The target was a glyoxalase/fosfomycin resistance/dioxygenase domain-containing protein from Paenibacillus, possibly a single domain of it: MVDAGTMGYDQEKQDELSMSQSQSTCSSRGGLILKISSQVYVKGSLDAVDRYCRAFGLEKVLEIKNEAGNEYMHCELVRNGQLFMAVSEAPKDCDTSPKTSWQTMAFNVYDMGSEEAVRQAFDILQEGGTVIDPPGPCDWNAYCSNVIDRFGVFWWIAI

The starting design was a 74-residue minibinder: SRKQREYDRALNSAIDQLAEENPTHKRLAEEYPIEDAELRVLVIIERLSEGSEEDRTTGDRLANAYRSIKNYFQ

Structure prediction before any mutation:
Amino acid sequence: MVDAGTMGYDQEKQDELSMSQSQSTCSSRGGLILKISSQVYVKGSLDAVDRYCRAFGLEKVLEIKNEAGNEYMHCELVRNGQLFMAVSEAPKDCDTSPKTSWQTMAFNVYDMGSEEAVRQAFDILQEGGTVIDPPGPCDWNAYCSNVIDRFGVFWWIAI
Amino acid sequence: SRKQREYDRALNSAIDQLAEENPTHKRLAEEYPIEDAELRVLVIIERLSEGSEEDRTTGDRLANAYRSIKNYFQ
Repeated sequence: MVDAGTMGYDQEKQDELSMSQSQSTCSSRGGLILKISSQVYVKGSLDAVDRYCRAFGLEKVLEIKNEAGNEYMHCELVRNGQLFMAVSEAPKDCDTSPKTSWQTMAFNVYDMGSEEAVRQAFDILQEGGTVIDPPGPCDWNAYCSNVIDRFGVFWWIAI
Repeated sequence: SRKQREYDRALNSAIDQLAEENPTHKRLAEEYPIEDAELRVLVIIERLSEGSEEDRTTGDRLANAYRSIKNYFQ
């Protein structure tokens, strides 16, 4: 009898799977799991939301604009019903320019599905930005790109 | 002031939009028609935190919107 994850199973392999599935299910339903959500503060948030929606096929589900209708105080973007990111207009005195020699944070987008999808997202994100790695093979992925967009947001996008 | 009214409207808009996604949130928005929009948001967040996982998720989204709206006016 295999004892690794088998307590209370009589189905040795099933016990390990059951424990993993049970933990995931219980944690998810109990609301005791640590949660993280992604958000960017940018200057030009309407433009950013439009570009991100076109780059990654996202939909807007929560939209709080200023009175003039030209800035998002808060916008939530989803892909296939799942929260992908939030975008908000940065405070006026916030420095949203990227550091030229240092990267502190980035978004890593995997499973773009095709080279064409990577290229299309790259084309949108690179407008007014800085290309670090143009679309192509890299040592860790068959087809990827690294770009700082016009809002100062760092992206890796990969097949 | 004009900025205060815009702030209040933004907070109430976040409440209204999220209420369409969660029946508990919709009930709370109707139960707490508090005139002070900031207090209203904070009360609803607290009540959602006491509910189901779905309620807590909606409350976290409202909290995120609240912080972003506050930051916009700073």

The site was a patch of target strands carrying Gln39, Tyr41, Leu62, Ile64, Met73, His74 and Glu76, bordered by loops bearing Lys35, Glu67 and Glu71. The binder met it with its first and fourth helices. All structures and binding outcomes here were predicted from models of the complex, not measured. Each round made swaps in the parent sequence, the best binder up to that point, and was judged against it.

Round 1 changed glutamate 53 to tryptophan, arginine 61 to lysine and alanine 65 to histidine. The glutamate had grazed a target loop, the arginine had formed a salt bridge with the target's Glu76, and the alanine had rested on its His74. Predicted binding was sharply reduced. The binder could not be placed reliably, so no contacts explained why.

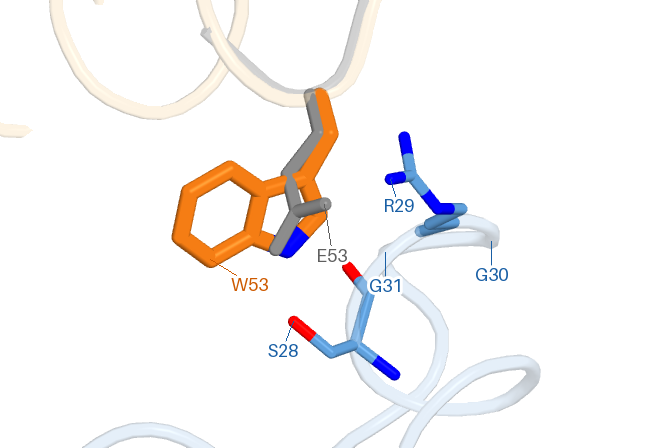
Glutamate 53 to tryptophan, overlaid on the earlier pose near target Ser28 to Gly31, with the old side chain gray, the new orange and target residues blue. The close-ups each come from a single predicted structure, whose polar contacts are dashed; a bond that most other predictions lack is treated as absent in the text.

Round 2 swapped asparagine 64 to methionine, where the asparagine had brushed the target's Ser37 and His74. Predicted binding was essentially unchanged. Methionine settled against the target's Gln39 and His74, but binder Arg2 lost its salt bridge to target Glu67, perhaps offsetting any gain.

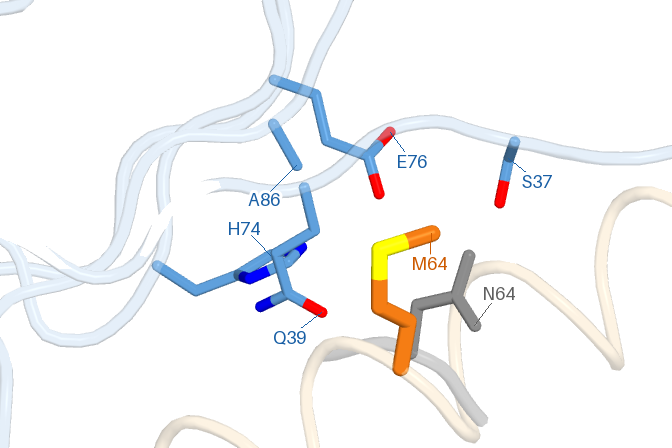
Asparagine 64 to methionine, near target Gln39 and His74.

Round 3 combined serine 13 to aspartate, tyrosine 72 to glutamine and phenylalanine 73 to tyrosine. The serine had skimmed the target's Ile64, and both rings had lain on its Met73. The tyrosine had also hydrogen-bonded to target Asn66 and Glu71 and leaned on Glu89. The predicted effect was negative. The pose shifted, and glutamine reached the target's Glu89 backbone but lost both original hydrogen bonds. That loss may have hurt, as may putting aspartate against the target's nonpolar Ile64.

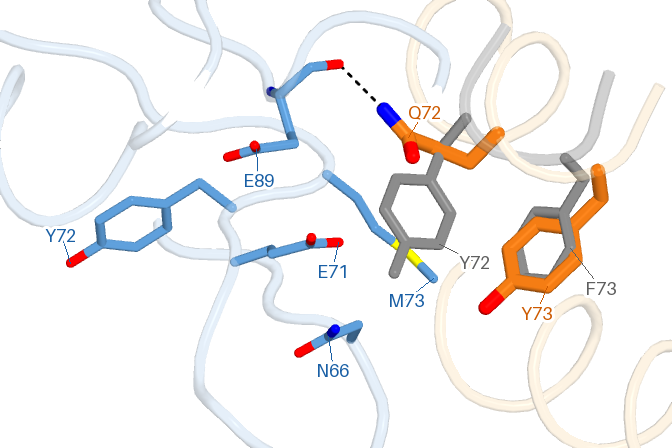
Tyrosine 72 to glutamine and phenylalanine 73 to tyrosine, near target Asn66, Glu71 and Met73.

Round 4 tried glutamate 53 to serine alone, beside the target's Ser28, Arg29 and Gly31. The swap was predicted to be harmless. Serine only grazed Ser28, while binder Thr57 gained a hydrogen bond to target Lys35. The glutamate had apparently contributed little.

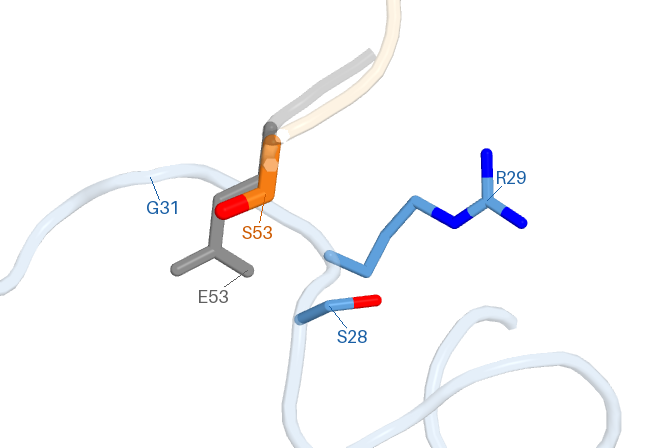
Glutamate 53 to serine, near target Ser28, Arg29 and Gly31.

Round 5 changed glutamate 53 to leucine, arginine 61 to asparagine and asparagine 64 to histidine. Of the old residues, only the arginine had made a firm contact, with the target's Glu76. The variant was inferior by the score. Histidine hydrogen-bonded to target Gln39 and leucine found no steady partner. The short, neutral asparagine hardly reached Glu76, making the lost salt bridge a plausible cause.

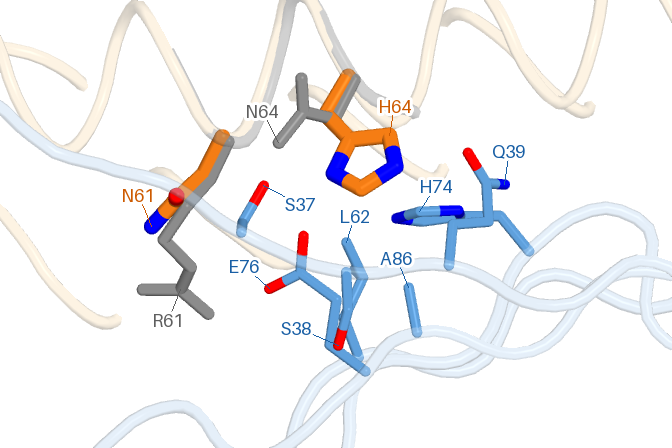
Asparagine 64 to histidine and arginine 61 to asparagine, near target Gln39, His74 and Glu76.

In round 6, the swap was alanine 10 to valine, at a position resting on the target's Met73. It was predicted to destabilize the complex. Valine touched the target's Ile64 as well, but the pose moved, suggesting that a branched side chain was too bulky here.

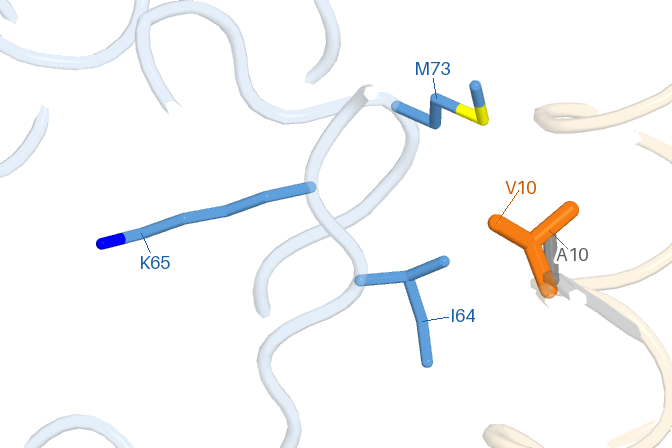
Alanine 10 to valine, with the old binder overlaid on the new pose, near target Ile64 and Met73.

Round 7 tested tyrosine 72 to aspartate, replacing the ring that had bonded to the target's Asn66 and Glu71. Predicted binding was reduced. Aspartate still touched target Met73 but lost those bonds and brought a negative charge near Glu71, and binder Asn71 let go of target Tyr41. The tyrosine's reach and hydroxyl were probably both missed.

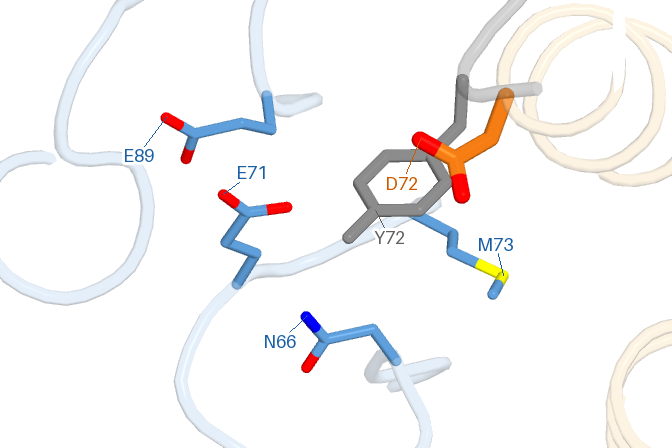
Tyrosine 72 to aspartate, near target Asn66, Glu71 and Met73.

Round 8 brought glutamate 6 to lysine, leucine 18 to glycine and glutamate 53 to glutamine. The first had touched the target's Met73 and bonded to its Glu67 backbone, despite their like charges. The leucine had covered target Leu62, and position 53 had been peripheral. Together the swaps were predicted to be harmful. Lysine formed no salt bridge and lost the backbone bond, while glycine, a poor helix former, left Leu62 nearly bare. Either could have outweighed the relief of charge repulsion.

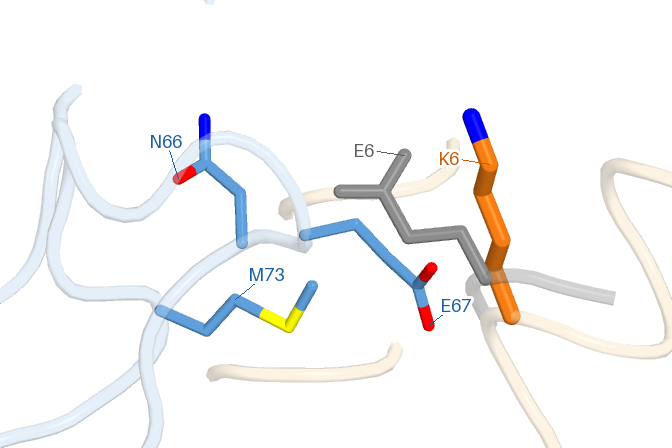
Glutamate 6 to lysine, near target Glu67 and Met73.

Round 9 swapped tyrosine 66 to leucine, at a fourth-helix position with no steady target contact. Predicted binding improved, and this became the parent sequence. Leucine made no steady contact either, so the interface did not explain the gain. It may have suited the binder's own helix or core better.

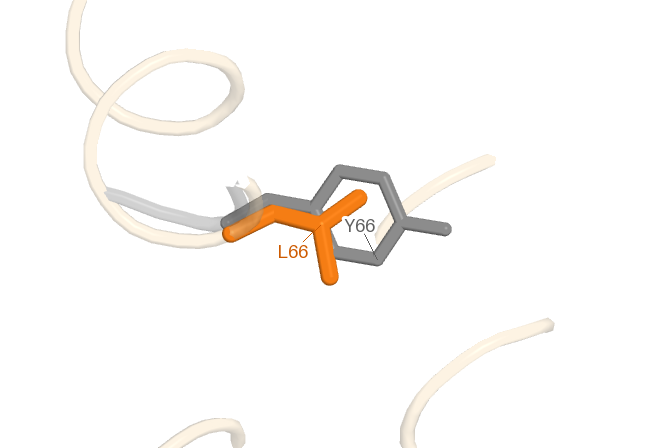
Tyrosine 66 to leucine, with no target residue near enough to draw.

Round 10 joined glutamate 53 to tyrosine, asparagine 64 to serine and alanine 65 to glutamine. In this parent, the glutamate had grazed the target's Ser27, and the other two had lain against its His74. The predicted effect was negative. Tyrosine reached target Cys26, Ile33 and Lys35, and glutamine bonded to Glu76. However, binder Ala14 came off target Ile64 and binder Arg61 no longer lay against Glu76, so the new contacts may have displaced better ones.

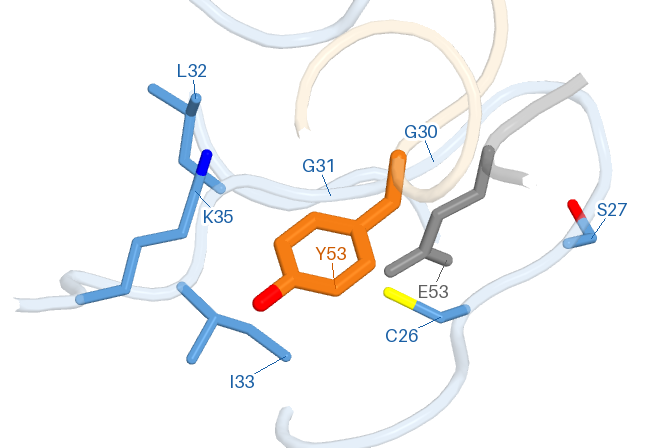
Glutamate 53 to tyrosine, near target Cys26, Ile33 and Lys35.

Round 11 made the swaps leucine 18 to aspartate, alanine 65 to tyrosine and phenylalanine 73 to tyrosine. The old residues had rested on the target's Leu62, His74 and Met73, respectively. This design was far inferior by the score. Aspartate scarcely met Leu62, the ring at 65 spread over target Leu62, Ile64 and His74, and binder Glu6 lost its backbone bond. A charge beside a greasy patch and crowding at 65 were both plausible causes.

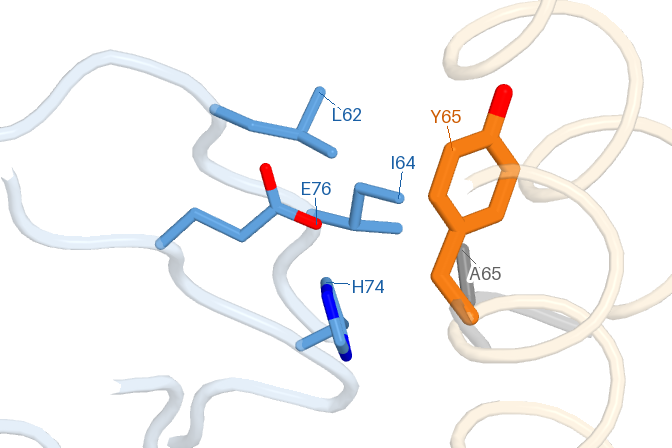
Alanine 65 to tyrosine, near target Leu62, Ile64 and His74.

Round 12 changed arginine 9 to valine, serine 13 to leucine and tyrosine 72 to arginine. In this parent, the first two had only brushed the target, around Glu67 and Ile64, while the tyrosine had kept its bonds to target Asn66 and Glu71. Predicted binding fell steeply. Valine lost touch, leucine met Ile64, and the new arginine formed a salt bridge with Glu71. Charge pairing seemingly could not replace the ring, though the other swaps may have contributed.

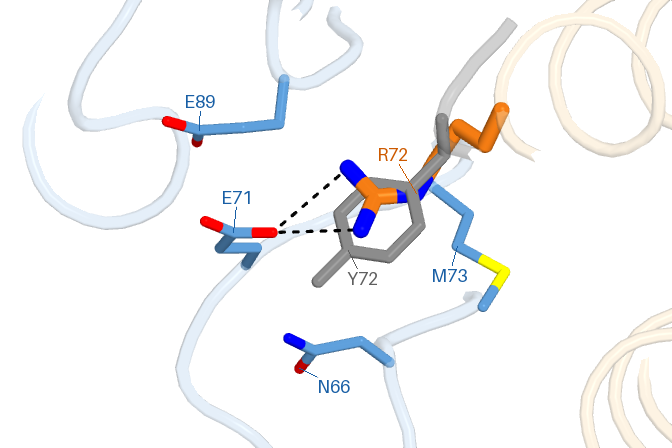
Tyrosine 72 to arginine, near target Glu71 and Met73.

Round 13 combined glutamate 21 to glutamine, threonine 24 to glutamate and glutamate 50 to glutamine. Only the first had touched the target, lightly, at Val61. The result was superior by the score and became the parent sequence. The pose shifted and binder Gln21 hydrogen-bonded to the Val61 backbone, while the other two stayed out of steady contact. An amide can donate a hydrogen bond where a carboxylate cannot, which may have helped, but no swap was tested alone.

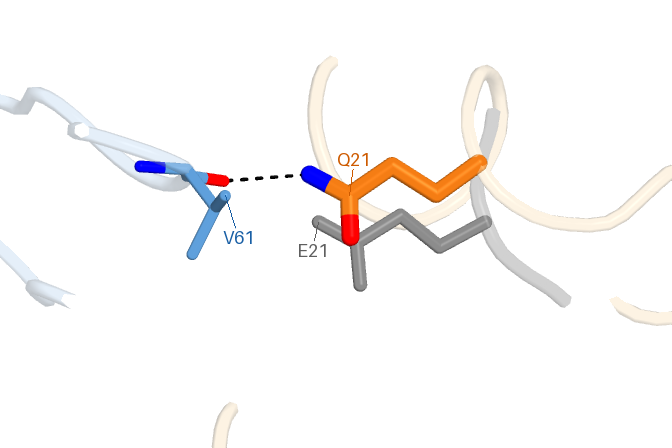
Glutamate 21 to glutamine, beside target Val61.

Round 14 tried arginine 9 to isoleucine, glutamine 17 to asparagine and arginine 67 to methionine. The old side chains had, in order, paired with the target's Glu67, bonded to its Glu63 backbone and bonded to its Gln39. The set was predicted to destabilize the complex. The pose moved and all three links vanished, probably because asparagine was too short and the others were nonpolar.

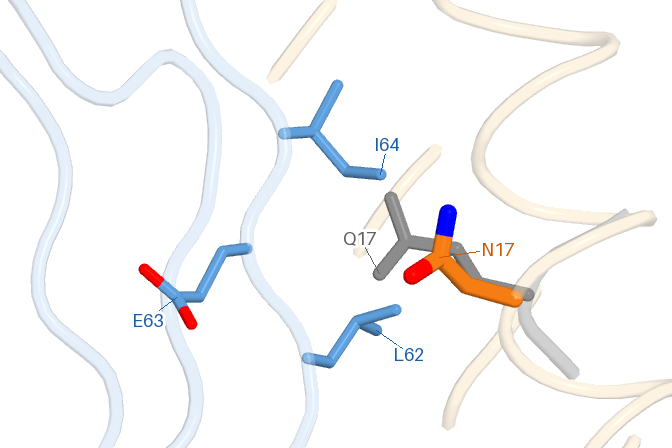
Glutamine 17 to asparagine, near target Leu62 and Glu63.

Round 15 swapped leucine 18 to glutamine, altering only the residue that had covered the target's Leu62. Predicted binding was reduced. Glutamine made only slight contact and the pose shifted. As with glycine and aspartate earlier, the likely problem was the loss of a hydrophobic partner for Leu62.

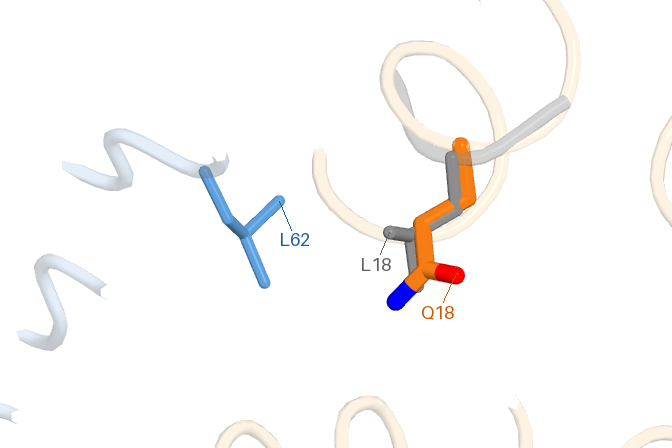
Leucine 18 to glutamine, with the old binder overlaid on the new pose, beside target Leu62.

In round 16, aspartate 60 to tryptophan replaced the salt-bridge partner of the target's Lys35. The swap was predicted to be harmful. Tryptophan found no steady contact and the binder moved, suggesting that the charge pair had helped to position it.

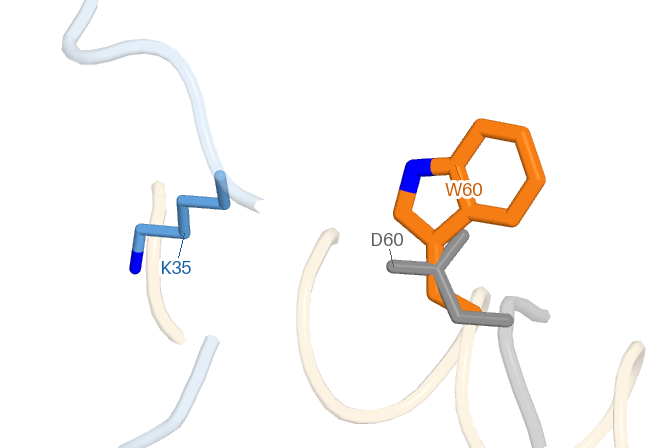
Aspartate 60 to tryptophan, beside target Lys35.

Round 17 grouped arginine 9 to lysine, arginine 61 to histidine and alanine 65 to tyrosine. The arginines had paired with the target's Glu67 and Glu76, and the alanine had sat on its His74. The predicted effect was strongly negative. Lysine kept its salt bridge, but histidine did not. Tyrosine again spread across the strands, the pose shifted, and binder Ile69 left target Ile64. Crowding and the lost bridge may both have mattered.

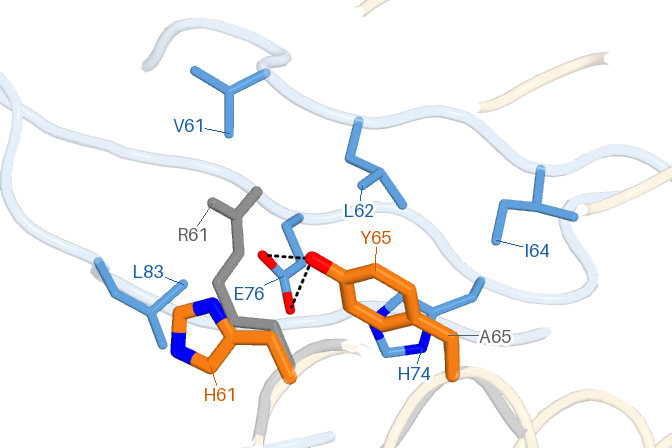
Arginine 61 to histidine and alanine 65 to tyrosine, near target Leu62, His74 and Glu76.

Round 18 changed alanine 10 to glutamate, asparagine 64 to glutamate and tyrosine 72 to histidine. The alanine and tyrosine had shared the target's Met73, while the asparagine had brushed its Ser37 and His74. Predicted binding was greatly reduced. In a shifted pose, binder Glu10 took over the Glu67 backbone bond from binder Glu6, and histidine missed target Asn66 and Glu71. New backbone bonds elsewhere apparently could not compensate.

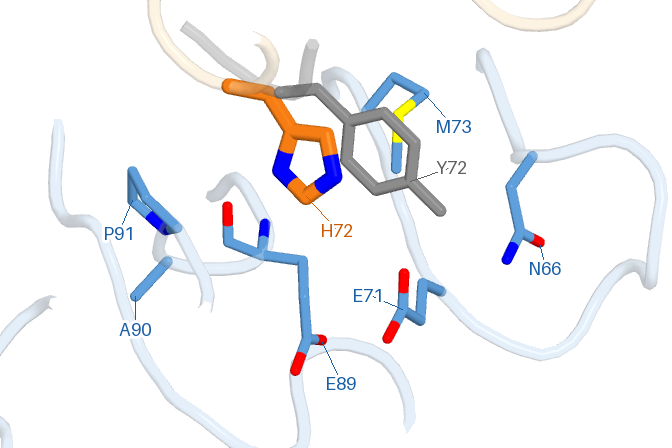
Tyrosine 72 to histidine, near target Asn66, Glu71, Met73 and Glu89.

Round 19 tested arginine 56 to tryptophan, where the arginine had skimmed the target's Gly30 and Gly31. Predicted binding stayed about the same, and the parent was kept. The pose shifted and the ring lay on target Ser28 and Arg29, a loop that seemed to offer little reward.

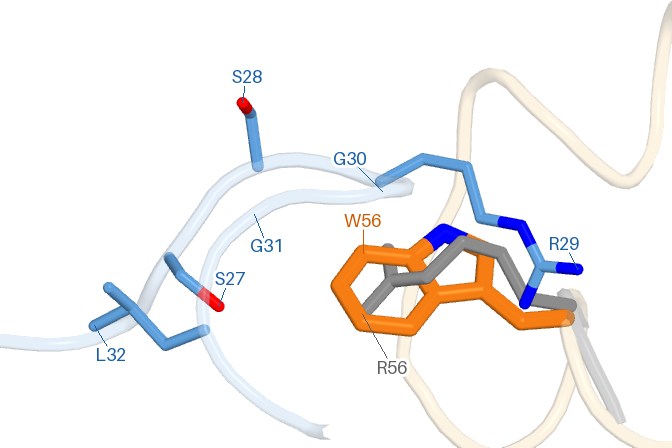
Arginine 56 to tryptophan, near target Ser28 to Gly31.

The best design came from round 13 and was far superior to the start by the score, with a confidently modeled interface. It carried tyrosine 66 to leucine, glutamate 21 to glutamine, threonine 24 to glutamate and glutamate 50 to glutamine: SRKQREYDRALNSAIDQLAEQNPEHKRLAEEYPIEDAELRVLVIIERLSQGSEEDRTTGDRLANALRSIKNYFQ

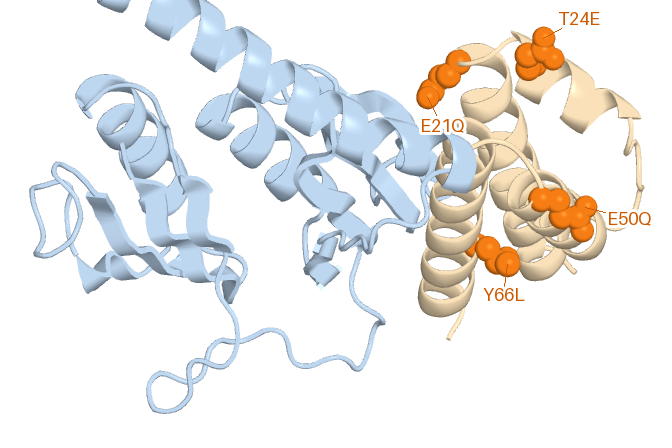
The final complex, with the target pale blue, the binder pale orange and the changed side chains as orange spheres.

The predictions favored a hydrophobic center: binder Leu18 on target Leu62, and Ala10, Ala14, Ile69 and Phe73 over the target's Ile64 and Met73. They favored tyrosine at binder position 72, bonding to target Asn66 and Glu71, and small residues at 10 and 65, although 65 was only changed alongside other positions.

Around that center, the preferred binder had an acid at 60 for target Lys35 and arginines at 9 and 61 for target Glu67 and Glu76. Its Glu6, Gln17 and Gln21 bonded to the target backbone, while its Arg67, Ser68 and Asn71 bonded around the target's Gln39, Tyr41 and His74. Leucine was favored over tyrosine at 66, away from the interface. The models argued against polar residues at 18, replacing the tyrosine at 72, breaking the salt bridges at 60 and 61, and adding bulk merely to touch more of the target.